Editing a minibinder against a bacterial polyketide cyclase

The binder covers a patch of beta strands and loops on a bacterial polyketide cyclase. The surface mixes nonpolar side chains, including several prolines, with a histidine, glutamines and positively charged lysines.

Target sequence: MLPQHTLSISINRPPEVVYDFAWQPEAFMKWASGLAKTLVQAKGKWIAHTPNGPVQVRFTPHNHFGILDHWVVPPTGEETYIGLRVIPNQAGSEVVFTFYRTPEMDDATFEADRETIRADLETLKGIVEGGAISPGYPEAQP

Starting minibinder, 81 residues: QLRREEAISFIEEIIKKLSPEKFDSASKEDAKEALELLKSEDTEFIIYYDPDDGNIYIVLMPGDKMIVFKIDSDGKVKKLN

Backbone model:
């Protein structure tokens, strides 16, 4: 069992607004730089260009439970499950991202990964809150 | 993105550049396999260069499979799966 780590971010938009953007595979390219510098679809598969070569990404279907979980499937076939959830918090949302440290990760590599995830969550927040200048939640008004 | 003909020509040039007197037989066989898959009109493919590691990746999708080849900066070809 690997040591788990969790990052979360509060987003001042309803869960359905956050999910409606983030569930789309194309949306991941706009915010999830740690997963996909480039994400292309070929023959019904999603292929991500990662620093360690191409991987297939298998997304969970659209759902009503805030589940954005996905599998990263390298050519070697050892898939990794990525937990990513949108959880209601009053009128807003919490986005929760679980990740793991492998034994071969040194401290610098792990911290760079953690910072990438943190920055990606901030990007997601900026995108979904940036479209809410007019009537939305009170905290989103100027 | 390369056209199929351009991708085929690219791999043929790599095979030529793998020195005849010092040719790695595993690299030659992997390059020939990639070429055979590319020649199938029904095989969808993606070829890209990754500037971070200096490798070229060839992703081939015959049927429901995904087969990946890596070309390093020396021109050596390796099947990843």

Every structure here is a computer model, and every effect on binding is predicted from those models rather than measured. Each round edits the best design so far. Residues belong to the binder unless marked as the target's.

Round 1. How does Glu44Arg + Tyr48Trp + Leu80Trp affect predicted recognition of the target? Glu44 touches target Ala42 and Lys43, Tyr48 lies against target His49 and Pro54, and Leu80 meets target Pro75. Prediction: Recognition suffers badly. The variant cannot be placed reliably on the target. Arginine near a lysine, or the bulk of the tryptophans, may be responsible.

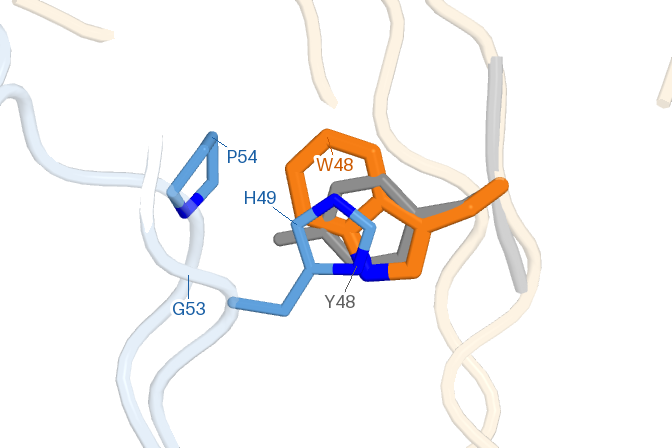
Tyr48Trp, laid onto the earlier design's pose, with the old side chain gray, the new one orange and target His49, Gly53 and Pro54 blue. Here and below, any dashes link polar atoms that lie close in one sampled model; the discussion ignores those that don't recur across predictions.

Round 2. Does Tyr48Phe + Met61Glu help or hurt? Tyr48, on the first strand, touches target His49 and Pro54, while loop residue Met61 rests on target Ala42 and Lys43. Prediction: Hurts, by a lot. No dependable binding arrangement emerges. A charge at 61 may spoil nonpolar packing, though this round cannot separate the edits.

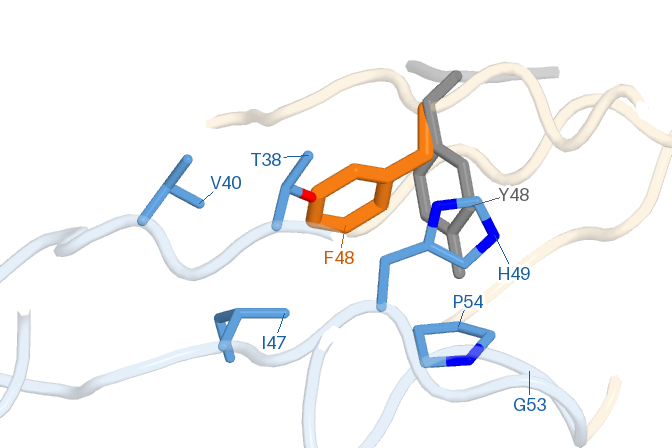
Tyr48Phe beside target Val40, Ile47, His49 and Pro54.

Round 3. True or false: Asp42Tyr + Leu80Pro weakens predicted binding? Both sit in loops, Asp42 grazing target Lys43 and Leu80 touching target Pro75. Prediction: True, it becomes weaker. The binder's placement is uncertain. Proline may constrain the backbone while giving up leucine's reach.

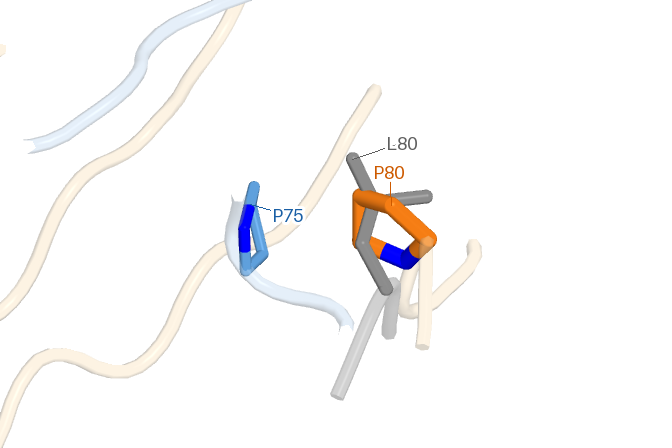
Leu80Pro, laid onto the earlier design's pose, near target Pro75.

Round 4. With Glu44Arg + Asp53Thr + Leu80Glu, is modelled binding tightened or loosened? Glu44 hydrogen-bonds to the backbone of target Lys43, Asp53 brushes target Pro51, and Leu80 meets target Pro75. Prediction: Greatly loosened, by the look of it. No convincing complex forms. Reversing the charge at 44 and adding one against a proline ring are both plausible causes.

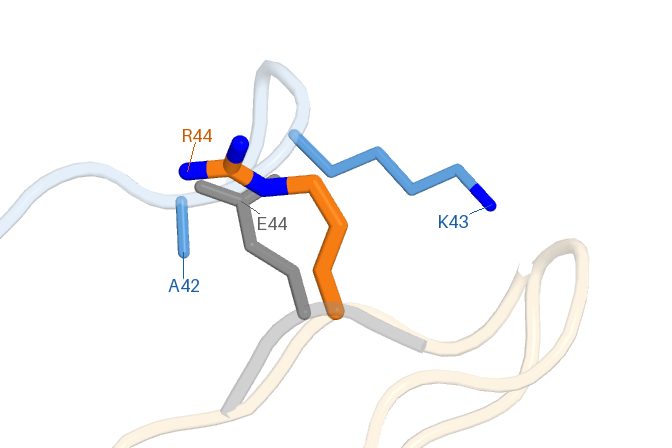
Glu44Arg beside target Ala42 and Lys43.

Round 5. Would you estimate that Tyr48Gln + Met61Arg + Asp64Glu strengthens, weakens or preserves binding? Tyr48 covers target His49 and Pro54, Met61 touches target Ala42 and Lys43, and Asp64's backbone hydrogen-bonds to target Lys45. Prediction: Weakens it sharply, by this estimate. The new contacts cannot be trusted. Losing a ring and placing arginine among lysines could each contribute.

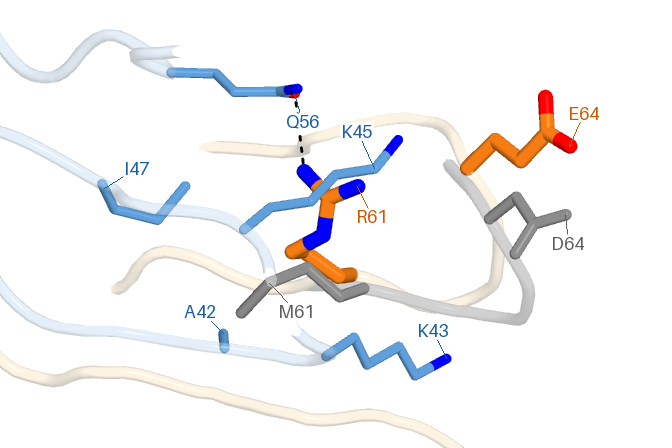
Met61Arg + Asp64Glu near target Ala42, Lys43, Lys45 and Ile47.

Round 6. What does Tyr48Val + Asp50Leu + Tyr57Ser do to predicted recognition? Both tyrosines lie against target Pro54, with Tyr57 also touching target Gly53, while Asp50 skims target Thr50 and Pro51. Prediction: Recognition suffers severely. The binder finds no settled position, perhaps because small side chains cannot replace the aromatic rings around that proline.

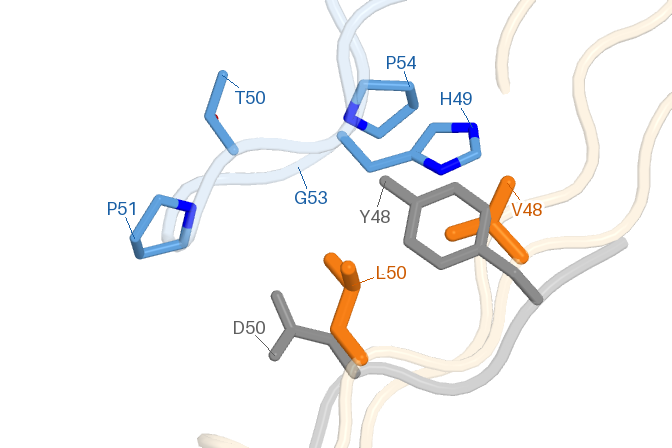
Tyr48Val + Asp50Leu with target His49, Thr50, Pro51 and Pro54.

Round 7. Does Val68Trp + Asn81Tyr help or hurt? Val68, on the third strand, contacts target Pro54 and Pro75, and terminal Asn81 also touches the latter. Prediction: Hurts greatly. The model offers no reliable complex. Tryptophan may be too large for the space that valine fills.

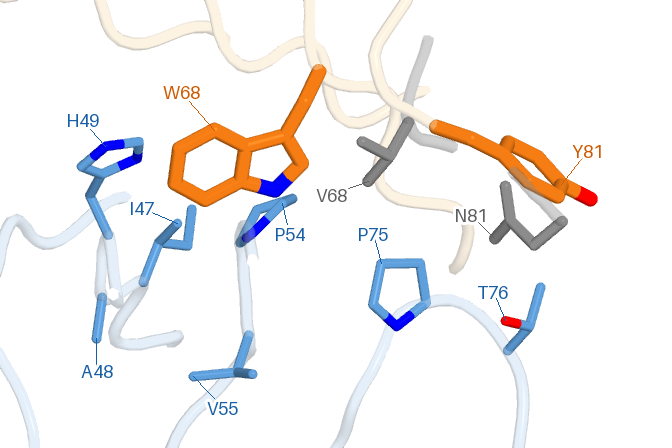
Val68Trp + Asn81Tyr near target Pro54, Val55, Pro75 and Thr76.

Round 8. True or false: Asp42Val + Tyr48Asp makes a weaker binder in the model? Asp42 just reaches target Lys43, and Tyr48 leans on target His49 and Pro54. Prediction: True, far weaker. Where the variant sits is unclear. A short, charged aspartate probably substitutes poorly for a ring lying against other rings.

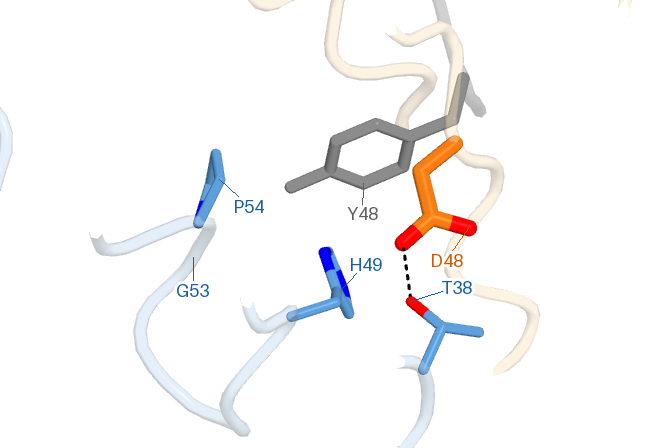
Tyr48Asp beside target Thr38, His49, Gly53 and Pro54.

Round 9. With Ile46Leu + Met61Phe, is modelled binding tightened or loosened? Ile46, on the first strand, touches target Ile47, and Met61 rests on target Ala42 and Lys43. Prediction: Tightened, by the look of it. Leu46 now reaches target Val40 and Ala42 as well, and Phe61 adds target Lys45 and Ile47. Thr43 replaces Glu44 in packing against target Lys43, and Asp64 loses its hydrogen bond to target Lys45. Fuller coverage of the nonpolar patch probably outweighs that loss, although neither edit can take sole credit. Both are carried forward.

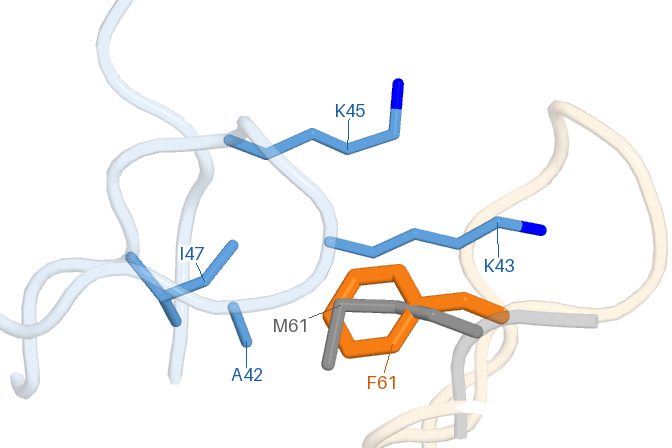
Met61Phe with target Ala42, Lys43, Lys45 and Ile47.

Round 10. How does Ile11Met + Ile56Thr + Ser73Lys affect predicted recognition? The old residues, in the first helix, second strand and a loop respectively, make no lasting contact with the target. Prediction: Recognition looks essentially the same. Their replacements also stay off the interface, which likely explains the result. Glu44 takes over from Thr43 against target Lys43. The edits are not kept.

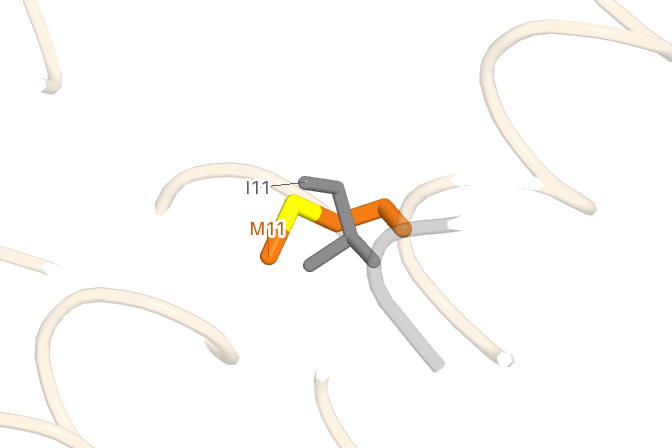
Ile11Met, with no target residue near enough to draw.

Round 11. Does Glu44Gln + Tyr48Glu + Phe61Ile help or hurt? Glu44 touches target Ala42 and the Lys43 backbone, Tyr48 meets target His49 and Pro54, and Phe61 spans target Ala42, Lys43, Lys45 and Ile47. Prediction: Hurts badly. No trustworthy arrangement appears. Removing both aromatic rings probably strips away much of the packing.

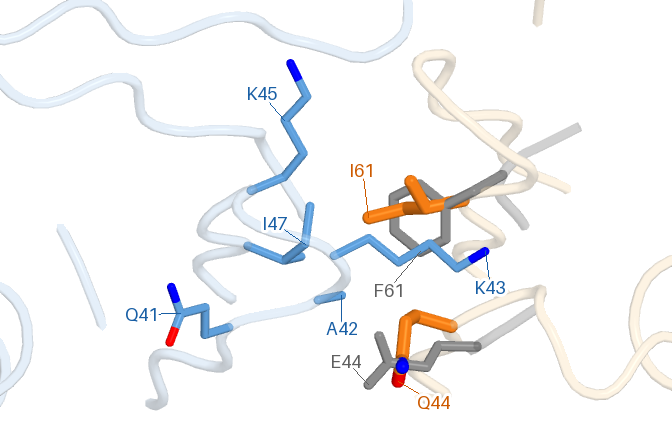
Phe61Ile + Glu44Gln near target Ala42, Lys43, Lys45 and Ile47.

Round 12. True or false: Glu44Met + Gly63Glu weakens predicted binding? Glu44 hydrogen-bonds to the backbone of target Lys43, and Gly63 bonds to the same lysine through its own backbone. Prediction: True, it becomes much weaker. The binder's position is unresolved. Methionine cannot reproduce glutamate's polar interactions, and a long side chain at 63 might disturb the loop.

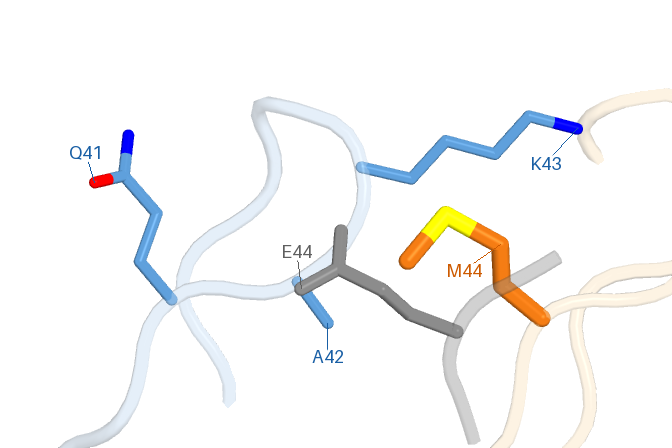
Glu44Met beside target Gln41, Ala42 and Lys43.

Round 13. With Tyr48Phe + Gly63Ser + Met66Trp, is modelled binding tightened or loosened? Tyr48 contacts target His49 and Pro54, Gly63 hydrogen-bonds to target Lys43, and loop residue Met66 touches target Gln56. Prediction: Tightened, it appears. Trp66 spreads over target Ile47, Pro54, Val55, Gln56, Pro74 and Pro75. Phe48 adds target Val40 and Ile47, and Asp50 meets target His49. Positions 61 and 63 lose their backbone hydrogen bonds to target Lys43, and Thr43 no longer presses against it. Broader nonpolar contact seems to more than compensate. All three edits are carried forward.

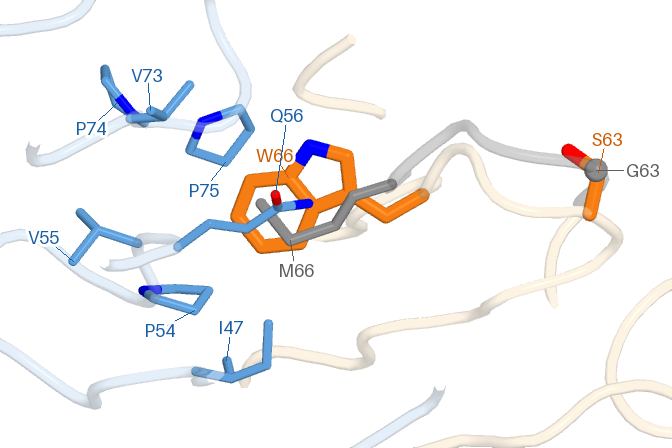
Met66Trp + Gly63Ser with target Ile47, Pro54, Val55, Gln56, Pro74 and Pro75.

Round 14. Is Leu18Val + Phe48Tyr expected to strengthen, weaken or preserve binding? Leu18 lies in a loop off the interface, while Phe48 touches target Val40, Ile47, His49 and Pro54. Prediction: Preserves it, by this estimate. Tyr48 keeps only target His49 and Pro54, and Asp50 leaves that histidine. Phenylalanine's extra contacts therefore seem dispensable. The best design so far stands.

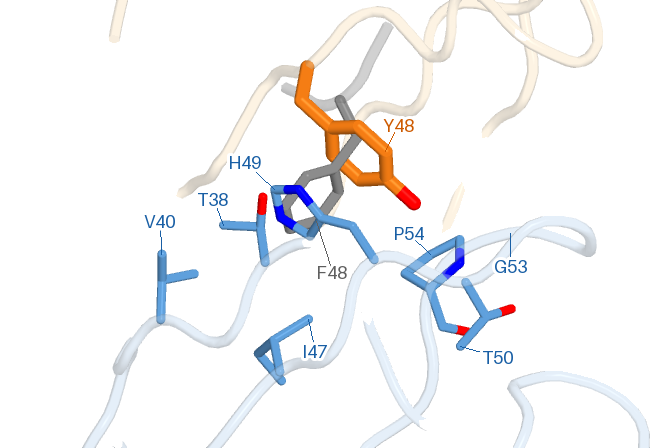
Phe48Tyr beside target Val40, Ile47, His49 and Pro54.

Round 15. What effect does Phe48Tyr + Trp66Met have on predicted recognition? Both old residues contact target Ile47 and Pro54, and Trp66 extends to target Val55, Gln56, Pro74 and Pro75. Prediction: Recognition suffers greatly. Met66 touches only target Val55 and Pro75, while Tyr48 behaves as in round 14. Since tyrosine is tolerated there, losing tryptophan's broad ring is the likely cause.

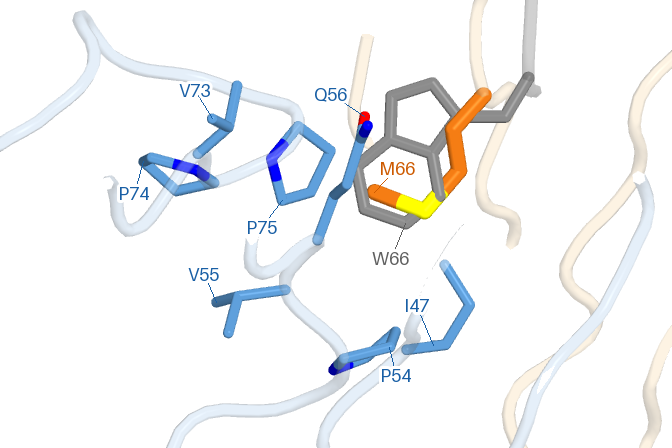
Trp66Met with target Ile47, Pro54, Val55, Gln56, Pro74 and Pro75.

Round 16. Does Phe48Tyr + Val59Ala help or hurt? Phe48 covers target Val40, Ile47, His49 and Pro54, and Val59, on the second strand, shares that proline. Prediction: Neither. Tyr48 gives up target Val40 and Ile47 but hydrogen-bonds to the backbone of target Thr50 and Gly53. Ala59 hardly reaches the proline. Asp50 shifts from target His49 to target Pro51, joined by Asp52 and Asp53, while Trp66 loses target Pro74. Gains and losses may cancel, and the edits are not kept.

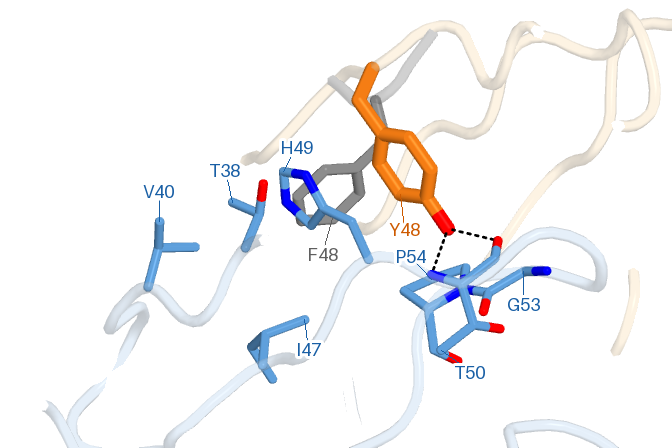
Phe48Tyr near target His49, Thr50, Gly53 and Pro54.

Round 17. True or false: Val59Ile + Leu80Met + Asn81Phe weakens predicted binding? Val59 rests on target Pro54, and Leu80 and Asn81 on target Pro75. Prediction: True, by a wide margin. Ile59 keeps its contact and Phe48 gains target Ala48, but Met80 and Phe81 merely graze target Pro75. A looser chain end may contribute, though the contacts do not fully explain so large a drop.

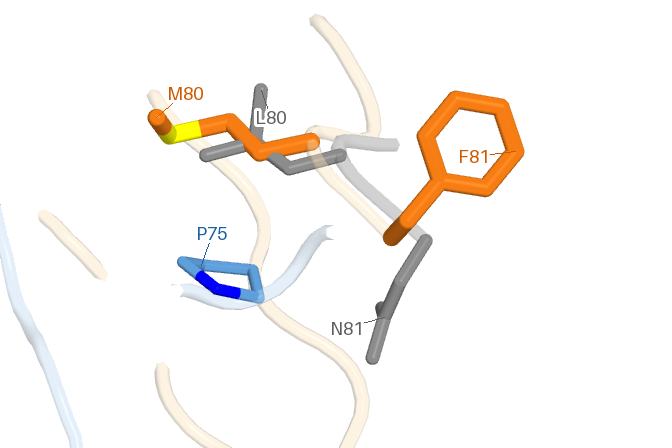
Leu80Met + Asn81Phe beside target Pro75.

Round 18. With Leu46Trp + Phe48Ile + Asp53Val, is modelled binding tightened or loosened? Leu46 touches target Val40, Ala42 and Ile47, Phe48 spans target Val40, Ile47, His49 and Pro54, and Asp53 brushes target Pro51. Prediction: Much loosened, by the look of it. Trp46 retains only target Val40, and Ile48 only target His49 and Pro54. Val53 makes no lasting contact, Asp50 loses target His49, and Val68 loses target Pro54. The reshaped first strand probably fits the surface less well.

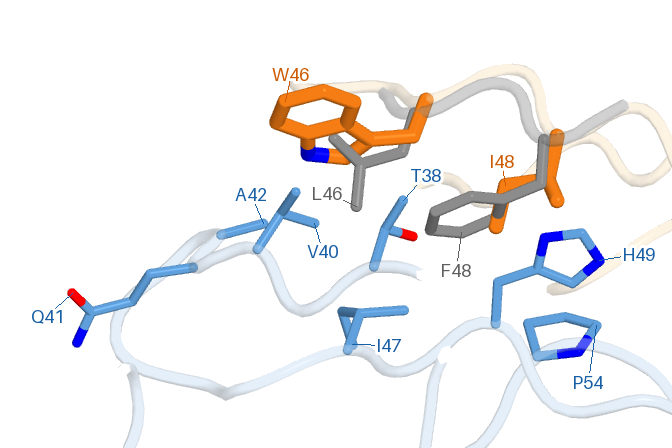
Phe48Ile + Leu46Trp with target Val40, Ala42, Ile47, His49 and Pro54.

The best design overall comes from round 13 and carries Ile46Leu + Tyr48Phe + Met61Phe + Gly63Ser + Met66Trp. It is predicted to bind far better than the starting design.

Final sequence: QLRREEAISFIEEIIKKLSPEKFDSASKEDAKEALELLKSEDTEFLIFYDPDDGNIYIVLFPSDKWIVFKIDSDGKVKKLN

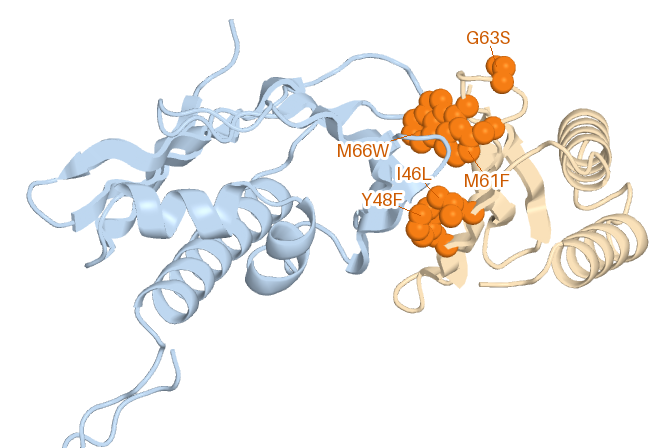
The final complex, with the target pale blue, the binder pale orange and side chains that differ from the start as orange spheres.

The predictions favor broad, well-fitted nonpolar contact around target Ile47, Pro54 and Pro75. Tryptophan at binder position 66 touches all three and has the clearest support. Leucine at 46 and phenylalanine at 61, favored as a pair, cover the patch around target Ala42 and Ile47. Position 48 suits either phenylalanine or tyrosine against target His49 and Pro54, and every variant with another residue there fares far worse.

Tyr57, Val59 and Val68 complete the packing on target Pro54, although alanine at 59 is tolerated alongside Tyr48. At the edges, the favored design keeps Glu44 bonded to the backbone of target Lys43, and Leu80 and Asn81 against target Pro75. Asp50 and Asp52 form salt bridges with target Lys37, whose contribution is not tested separately.

The predictions argue against charge at 48, 61 or 80, replacing Glu44, shrinking Trp66, and adding tryptophan at 46, 48, 68 or 80. Because every round combines edits, each of these cautions remains an inference.